# Mutational analysis of a minibinder against a Thermogemmatispora sigma-70 region 2 protein

The target is an RNA polymerase sigma-70 region 2 domain-containing protein from Thermogemmatispora, and the sequence studied may represent a single domain of it.

Target sequence: MGSPHPLALNWEELYARLRRLVRRLIARYSVAAWRGQEEDLVEDIVQESVRRFIERQPRVERGEIEPVRSPEHLLFTIACNCCLDLYRRERRLIHTGGEYLPVLRGMEAGEATEQALERVYQQELFTIVAREVEHFPQGQRRALLIDLAELMSFDEEPTALQNAFLEQGIDLSHYRDWPEDRRQHEQRVALRNHAYRRLARLPSIRAYIAGHEH

The starting design is a three-helix minibinder of 65 residues: MGYIAGILYLNGFPNADYEKVLKKLKEYYEYEFKNYDEDEKEELKKEYEEDKKFLKELYEKIKKQ

Here is the predicted structure of the unmutated complex.
């Protein structure tokens, strides 16, 4: 019994996360034939992914395949593969006016899926970080935000991390180029370090990092 | 994955200068070294080296994309 049974999973949260993943993939692939029907496509892919995930369980119980360590990771992998299969099908139709193209190797599919999963994981962690930082003591909160803003550009569309903070009412661009003298900087370094420690000790951050195999 | 390296990664990559991220990691540990007893400094050195290794591996992974 290596993996949790599907009935033990929090499906409400998993469906929400899965929908976000699929929406992001559909937007990234930008297939013209999908315009105007993106939400219907999202639901179709989500339902197919869940179906494949659930149908796998009898095979595990019969010993035909090994249990997975992370059911969430498997579910998301299935969804990425569904999206990629649809993308390949559309690309094949465009490029095969009477010719057949080789099916992409599993290695290429595995790499694209892992990149998509890493982006979803990063997005979810960004959301958690922004929510937690909003509640930090003012001095630590400010010190951390200034430190983060020093690494950023604000001349383009907001990044995923910038958007996560915006959703919490925090505009990181207000913290760029923060004026300070040497004494103020030294004080901010102390507060920043305390803020990073507070963040790293949060159960939500530790649990999420531990659940992601890097 | 060290928590400080993870936080800097979340902020910096893929859009940040790797040297800037390393500089911030160094600044974090330099402050910590000043404020910890000699017995604790060896563990801090281990954490620092682990965080540097993690950031380097992550940077190389992102460059391949």
């Amino acid at each position: 019994m290596g993996s949790p049974h599907p009935l033990a999973l929090n499906w409400e949260e998993l469906y929400a996360r899965l929908r976000r993943l699929v929406r992001r993939l559909i937007a990234r692939y930008s297939v013209a034939a999908w315009r105007g029907q993106e939400e219907d496509l999202v639901e179709d892919i989500v339902q197919e992914s869940v179906r494949r995930f659930i149908e796998r369980q009898p095979r595990v119980e019969r010993g035909e395949i090994e249990p997975v360590r992370s059911p969430e990771h498997l579910l998301f992998t299935i969804a990425c593969n569904c999206c990629l299969d649809l993308y390949r099908r559309e690309r094949r139709l465009i490029h095969t006016g009477g010719e057949y193209l080789p099916v992409l190797r599993g290695m290429e599919a595995g790499e694209a899926t892992e990149q998509a999963l890493e982006r979803v994981y990063q997005q979810e962690l960004f959301t958690i970080v922004a929510r937690e930082v909003e509640h930090f003591p003012q001095g630590q909160r400010r010190a951390l935000l200034i430190d983060l803003a020093e690494l950023m550009s604000f001349d383009e569309e907001p990044t995923a991390l910038q958007n996560a903070f915006l959703e919490q009412g925090i505009d990181l661009s207000h913290y760029r180029d923060w004026p300070e003298d040497r004494r103020q900087h030294e004080q901010r370094v102390a507060l920043r370090n305390h803020a990073y420690r507070r963040l790293a000790r949060l159960p939500s951050i530790r649990a999420y990092i531990a659940g992601h195999e890097h | 994955m060290g928590y400080i390296a993870g936080i800097l990664y979340l902020n910096g990559f893929p859009n940040a200068d790797y040297e800037k991220v390393l500089k911030k990691l160094k600044e974090y540990y330099e402050y910590e070294f000043k404020n910890y007893d000699e017995d604790e400094k060896e563990e801090l050195k281990k954490e620092y080296e682990e965080d540097k290794k993690f950031l380097k591996e992550l940077y190389e992974k992102i460059k391949k994309q």

The site is largely helical. It includes nonpolar target residues such as Leu125, Phe126, Leu148, Leu151, Tyr196 and Leu199, along with the acidic Asp147 and Glu150 and the basic Arg192 and Arg197. The starting binder meets it mainly through its first two helices.

All structures and binding outcomes here come from prediction, and none has been measured. Each variant is built on, and compared with, the best design at that point, called the current lead. Mutations always refer to the binder.

## Y3W and E27L

Tyr3, in the first helix, grazes target Ala200, while Glu27, in the second, forms a salt bridge with target Arg192. With Y3W and E27L, the binder likely ranks below the starting design.

Trp3 lies against Ala200 and Ile209, but Leu27 makes only marginal contact with Arg192. The added nonpolar contact may not repay the lost charge pair, although the two effects cannot be separated. Neither mutation is kept.

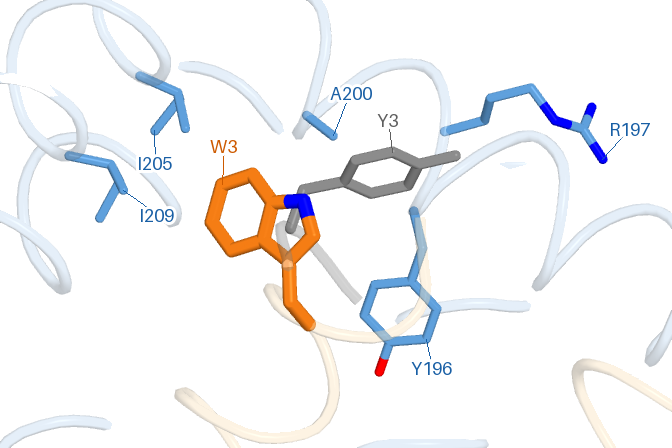
Y3W, with the old side chain in gray, the new one in orange, and target residues including Ala200 and Ile209 in blue. Each close-up shows one of several predicted models, with close polar atoms joined by dashes; the discussion ignores those that don't recur across predictions.

## E32I

Glu32, in the second helix, hydrogen bonds to target Asn193 and pairs with target Arg197. The expectation from modelling is that E32I weakens binding greatly.

The variant cannot be placed reliably on the target and is discarded. Isoleucine offers neither a charge nor a hydrogen-bonding side chain, so the loss of a polar anchor is a plausible cause.

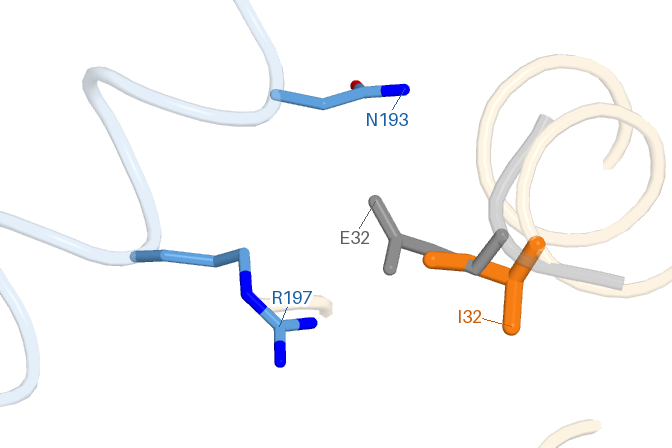
E32I beside target Asn193 and Arg197.

## Y9R and E32M

Tyr9, in the first helix, brushes target Gln122, and Glu32 holds its polar contacts with Asn193 and Arg197. Y9R with E32M is judged a large setback for predicted binding.

Again no dependable pose emerges, and the starting design remains the current lead. Methionine is more flexible than isoleucine but equally unable to form the salt bridge. That may be explanation enough, though Arg9 could contribute.

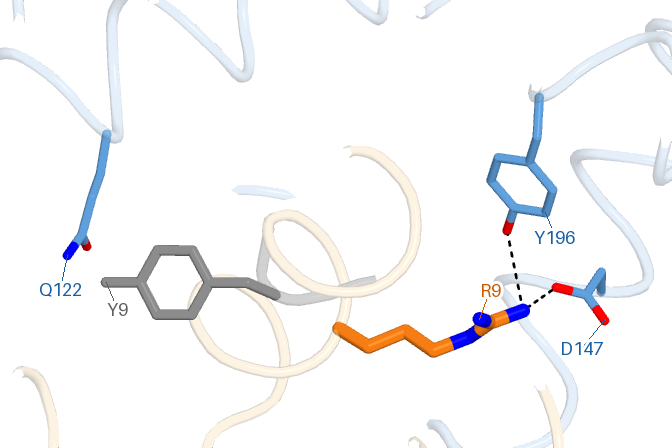
Y9R with target Gln122, Asp147 and Tyr196.

## G12A and F13M

Both positions lie in the loop after the first helix. Gly12 only skims target Leu151, and Phe13 has no consistent contact with the target. Assessed against the target, the G12A/F13M variant shows a large gain in computed affinity.

Ala12 rests on target Met152 and Met13 on Leu151. Elsewhere, binder Met1 gains contact with Arg197, and Ile4 with Leu199 and Ile205. A methyl group and a flexible nonpolar chain appear to suit this hydrophobic patch, and alanine may also stiffen the loop. The credit belongs to the pair, which is carried forward in the new lead.

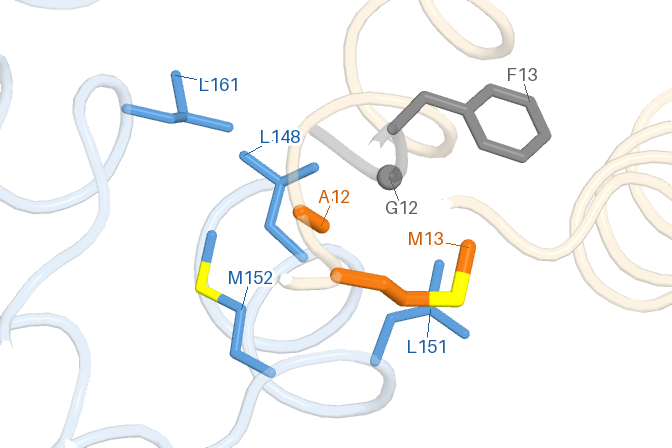
G12A and F13M with target Leu148, Leu151, Met152 and Leu161.

## I4Y and K24Y

Ile4, in the first helix, sits among target Tyr196, Leu199, Ala200 and Ile205. Lys24, in the second, forms salt bridges with Asp147 and Glu150, touches Leu151, and lies near the like-charged Arg192. Under I4Y and K24Y, predicted binding deteriorates sharply relative to the current lead.

The model finds no trustworthy placement, and the pair is dropped. Tyrosine may be too bulky for the space around Ile4, and it cannot replace the charge of Lys24. Either could be responsible.

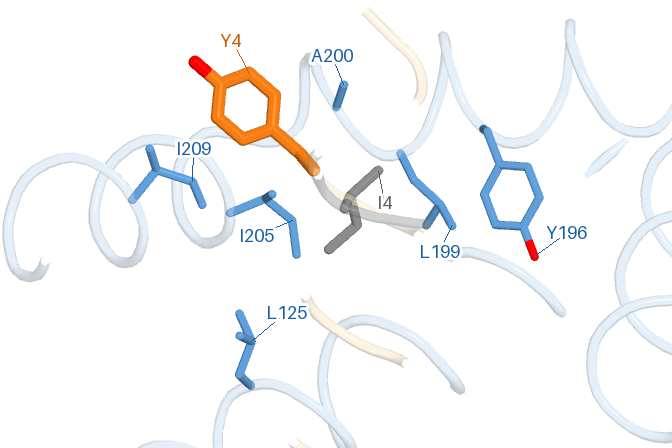
I4Y among target residues including Tyr196, Leu199, Ala200 and Ile205.

## K24I

Here Lys24 alone is replaced, at its position against target Asp147, Glu150 and Leu151. Introduced into the current lead, K24I is predicted to loosen binding.

Ile24 keeps the Leu151 contact but loses the salt bridges, and binder Ile4 trades Tyr196 and Leu199 for Ile209. Pairing with the acidic residues seems to outweigh any repulsion from Arg192, so lysine stays.

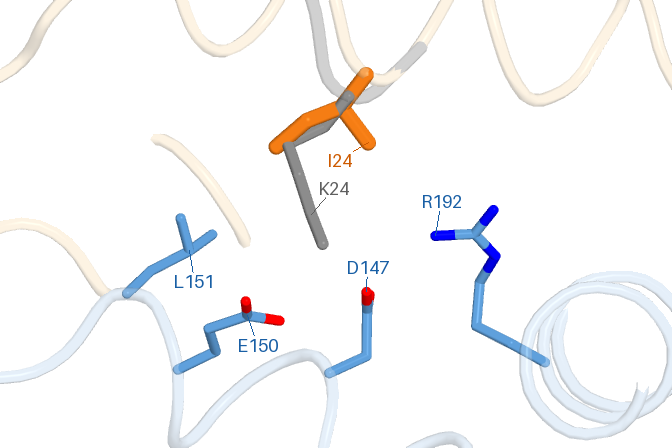
K24I with target Asp147, Glu150, Leu151 and Arg192.

## Y3E and Y9G

In the current lead, Tyr3 hydrogen bonds to the backbone of target Ala200 and contacts both it and Ile209. Tyr9 hydrogen bonds to Asp147 and also lies against Leu148, Leu151 and Tyr196. With Y3E and Y9G, the binder likely ranks above the current lead.

Glu3 retains Ile209, despite sitting near the like-charged Glu213, and Gly9 only grazes Leu151. Binder Pro14 now reaches Thr159, while Lys20 meets Leu151 and hydrogen bonds to the Glu150 backbone. The local contacts do not explain the gain, though removing the rings may let the binder settle differently. Both mutations are carried forward.

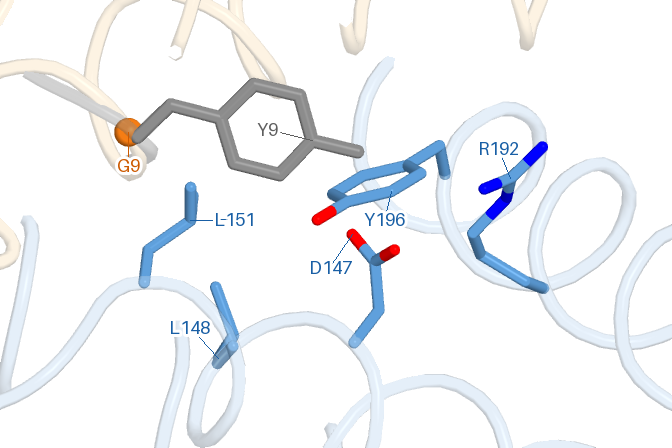
Y9G with target residues including Asp147, Leu148, Leu151 and Tyr196.

## A5G

Ala5, in the first helix, rests against target Tyr196. The expectation is that A5G leaves binding essentially unchanged.

Gly5 makes little contact with Tyr196, while binder Ile4 and Ile7 pick up Leu125. The methyl group may be dispensable, or the new contacts may offset its loss. The current lead retains Ala5.

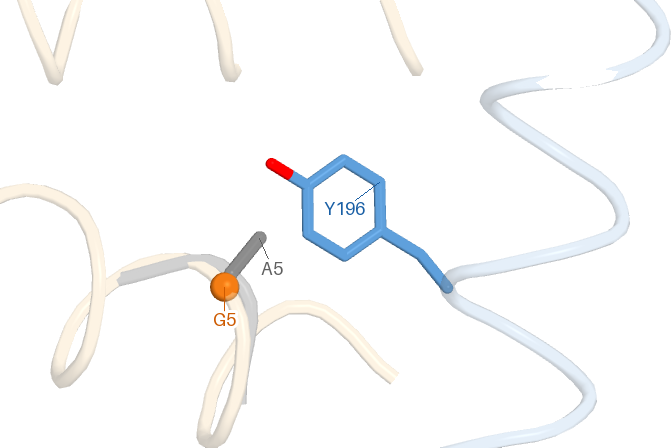
A5G beside target Tyr196.

## G9Y and Y31D

Gly9 has only slight contact with target Leu151, whereas Tyr31, in the second helix, covers target Val189, Ala190 and Asn193. G9Y with Y31D is judged a setback for predicted binding.

Tyr9 recovers its earlier contacts, including the hydrogen bond to Asp147, but binder Leu8, Ala12 and Pro14 lose Leu148, Leu151 and Thr159, respectively. Asp31 touches Val189 and hydrogen bonds to Asn193, without reaching Ala190. Crowding by the restored ring and reduced coverage at position 31 are both possible causes. Neither mutation is kept.

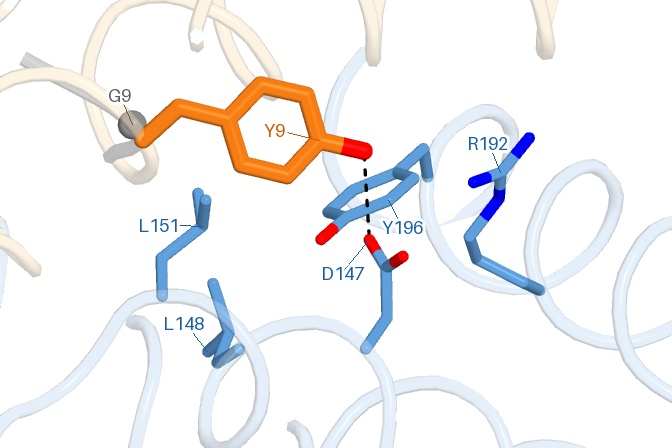
G9Y with target residues including Asp147, Leu148, Leu151 and Tyr196.

## Y31A

This variant changes only Tyr31, whose ring lies across target Val189, Ala190 and Asn193. Against the target, Y31A shows a loss in computed affinity.

Ala31 scarcely reaches Val189 and Asn193, and no other contact change is noted. Because alanine is well suited to a helix, the loss most likely reflects the surface that tyrosine covered. Tyr31 is retained.

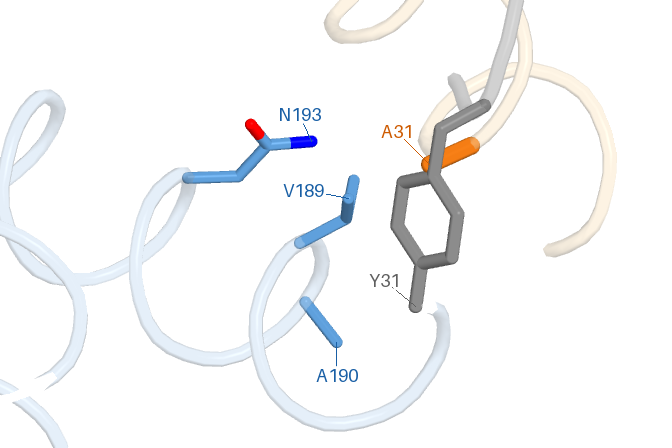
Y31A with target Val189, Ala190 and Asn193.

## A5R and N11V

In the first helix, Ala5 contacts target Tyr196 and Asn11 contacts target Phe126. Under A5R and N11V, predicted binding falls far below that of the current lead.

The binder shifts on the target. Arg5 forms a salt bridge with Glu213, Val11 only skims Phe126, Leu148 and Leu161, and binder Ile4 leaves Leu199, Ala200 and Ile205. Arginine may not fit where alanine did, although valine could also disturb the helix. The new salt bridge apparently does not compensate, and the variant is set aside.

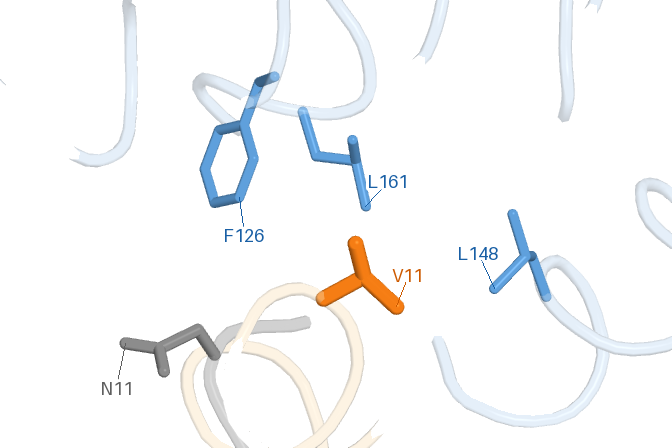
N11V with target Phe126, Leu148 and Leu161, the old binder being superimposed on the new pose.

## A12S and M13Y

The loop residues Ala12 and Met13 both lie against target Leu151 and Met152. Introduced together, A12S and M13Y are predicted to loosen binding considerably.

Ser12 keeps Met152 and makes a backbone hydrogen bond with Thr159. Tyr13 contacts Leu151, Met152 and Ser153, hydrogen bonding to the backbone of the latter two. However, Ser12 loses Leu151, and binder Lys20 loses its hold on Glu150 and Leu151. Added hydrogen bonds may be worth less here than a close nonpolar fit. The loop is left as it was.

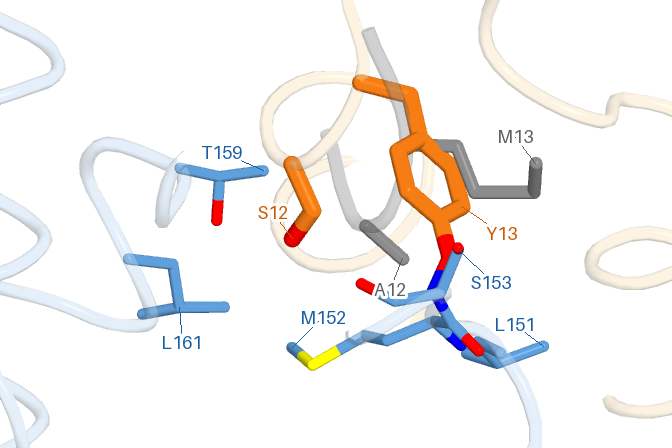
A12S and M13Y with target residues including Leu151, Met152, Ser153 and Thr159.

## E32I in the current lead

Glu32 still engages target Asn193 and Arg197 in this later background. With E32I, the binder likely ranks far below the current lead.

This time a pose is obtained, in which Ile32 only grazes Arg197. The backbone hydrogen bond between binder Tyr28 and Asn193 also disappears, as does the bond from Lys20 to the Glu150 backbone. Agreement across two backgrounds supports Glu32 as an anchor, and it is kept.

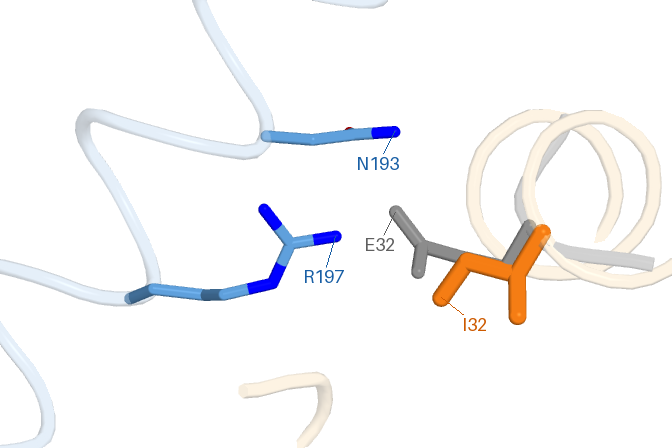
E32I in the later background, with target Asn193 and Arg197.

## Y36R

Tyr36, in the loop after the second helix, makes marginal contact with target Arg197. The expectation from modelling is that Y36R strengthens binding.

Arg36 lies close to Arg197, an arrangement that should be repulsive, so the contacts do not account for the result. An effect within the binder's own acidic loop region is conceivable but untested. Y36R is carried forward in the new lead.

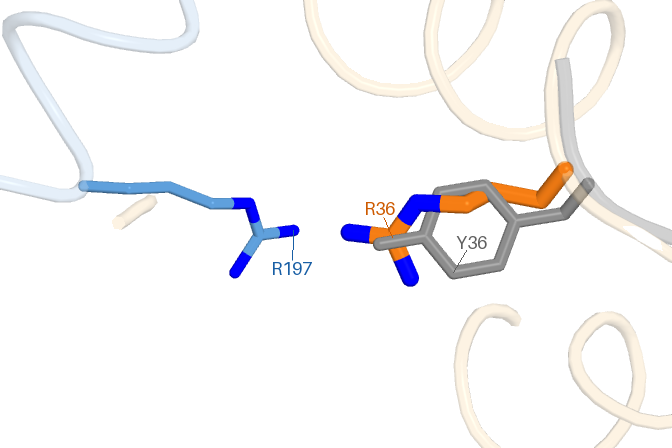
Y36R beside target Arg197.

## E3F

Glu3 touches target Ile209 and lies near target Glu213. E3F is judged a large setback for predicted binding.

Phe3 keeps Ile209 and removes the like-charge pairing, but binder Met1 loses Asn193 and Tyr196, and Ile4 loses Ile205. A ring here may unseat the start of the helix, which would fit the earlier variants involving Trp3 and Tyr3. Glu3 stays.

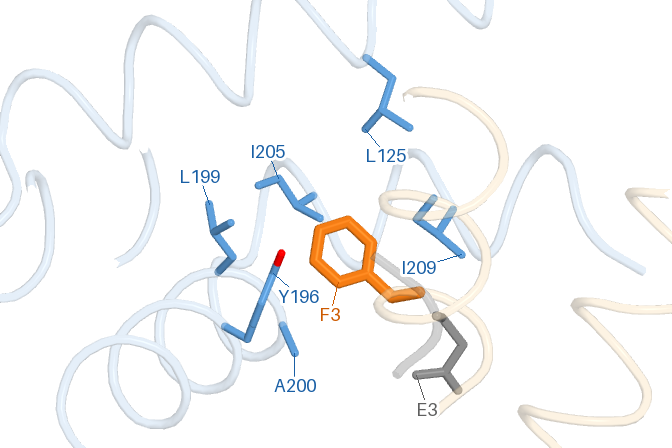
E3F with target residues including Tyr196, Ile205 and Ile209.

## Y31H and R36Y

Tyr31 spans target Val189, Ala190 and Asn193, and Arg36 sits near target Arg197. Against the target, the Y31H/R36Y variant shows a large loss in computed affinity.

His31 keeps Val189 and Ala190 but not Asn193, and Tyr36 finds no lasting partner. Binder Tyr28 loses its hydrogen bond to Asp147, although Glu27 gains a salt bridge with Arg192. The smaller ring and the reversal of a favorable mutation probably both contribute. Neither is adopted.

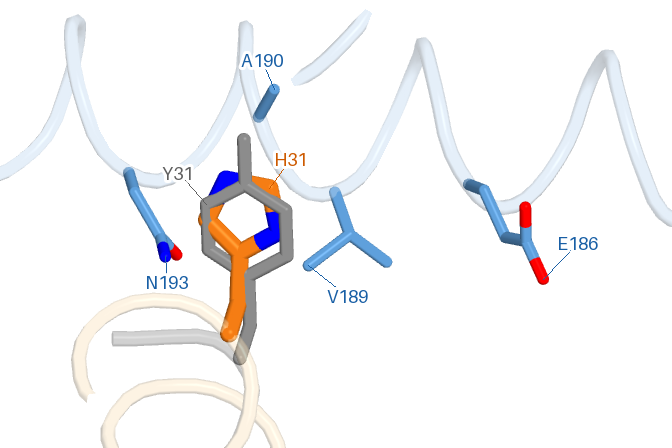
Y31H with target Glu186, Val189, Ala190 and Asn193.

## A12K and Y29Q

Ala12 lies against target Leu151 and Met152, while Tyr29, in the second helix, brushes target Arg197. Under A12K and Y29Q, predicted binding deteriorates sharply.

No reliable complex is modelled, and the pair is discarded. A long, charged lysine is probably ill suited to the nonpolar patch, but losing Tyr29 could also affect the binder's fold.

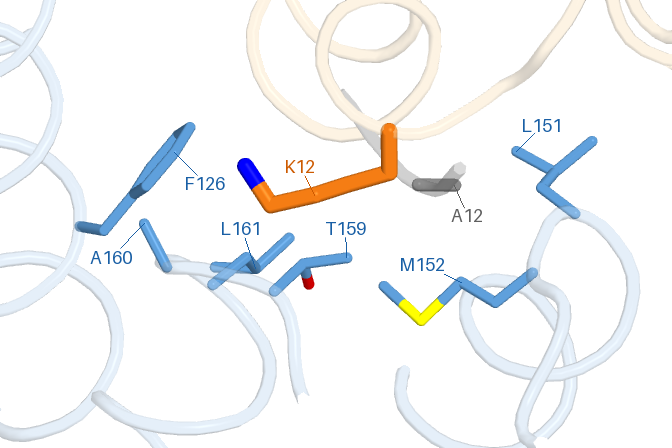
A12K among target residues including Leu151, Met152 and Leu161.

## Y31I and F54A

Tyr31 covers target Val189, Ala190 and Asn193, and Phe54, in the third helix, contacts target Ile209 and His212. Introduced into the current lead, Y31I and F54A are predicted to loosen binding greatly.

Ile31 retains only Val189, Ala54 has no persistent target contact, and binder Tyr28 again loses Asp147. Removing aromatic coverage in two places is a likely cause, though the share of each is unknown. Neither mutation is kept.

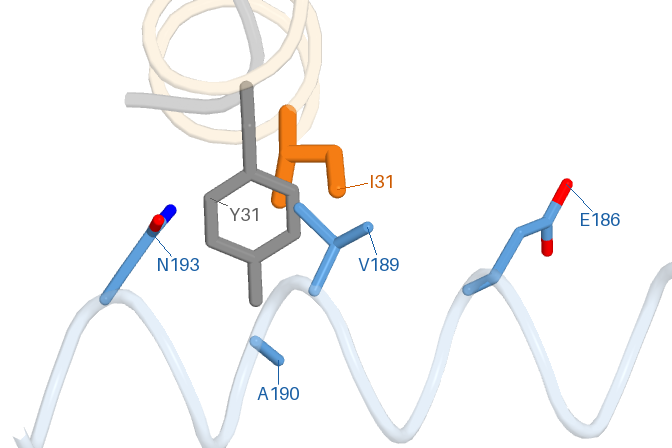
Y31I with target Glu186, Val189, Ala190 and Asn193.

## The final design

The best design overall is the lead obtained with Y36R, which also carries Y3E, Y9G, G12A and F13M. Its predicted binding is far better than that of the starting design, and its interface is modelled with confidence.

Final sequence: MGEIAGILGLNAMPNADYEKVLKKLKEYYEYEFKNRDEDEKEELKKEYEEDKKFLKELYEKIKKQ

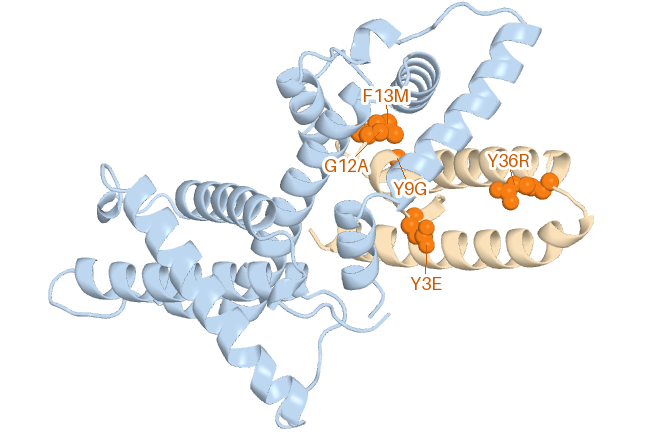
The final complex, with the target in pale blue, the binder in pale orange, and side chains that differ from the start as orange spheres.

## What the predictions favor at this site

The predictions favor a close nonpolar fit along the binder's first helix and the following loop. Ile4 meets target Leu199, Ala200 and Ile205, and Leu8 meets Phe126, Val129, Leu148 and Leu161, although neither is mutated alone. At Leu151 and Met152, the preferred pair is a small Ala12 with a flexible Met13. Position 5 tolerates alanine or glycine, and position 9 is glycine in the best designs.

On the second helix, they favor a positive charge at position 24 for target Asp147 and Glu150, a broad aromatic ring at 31 over Val189, Ala190 and Asn193, and glutamate at 32 for Asn193 and Arg197. Tyr28 and Phe54 add aromatic contacts whose individual value is not isolated. Glu3 and Arg36 are preferred despite neighboring like charges, so apparent repulsion alone is a poor reason to replace a residue.

The predictions argue against nonpolar replacements for Lys24 or Glu32, smaller side chains at 31, and an aromatic ring at 3. With less certainty, since the evidence comes from paired mutations, they also disfavor added bulk at 4, 5 and 9, and polar or charged side chains in the 12–13 loop.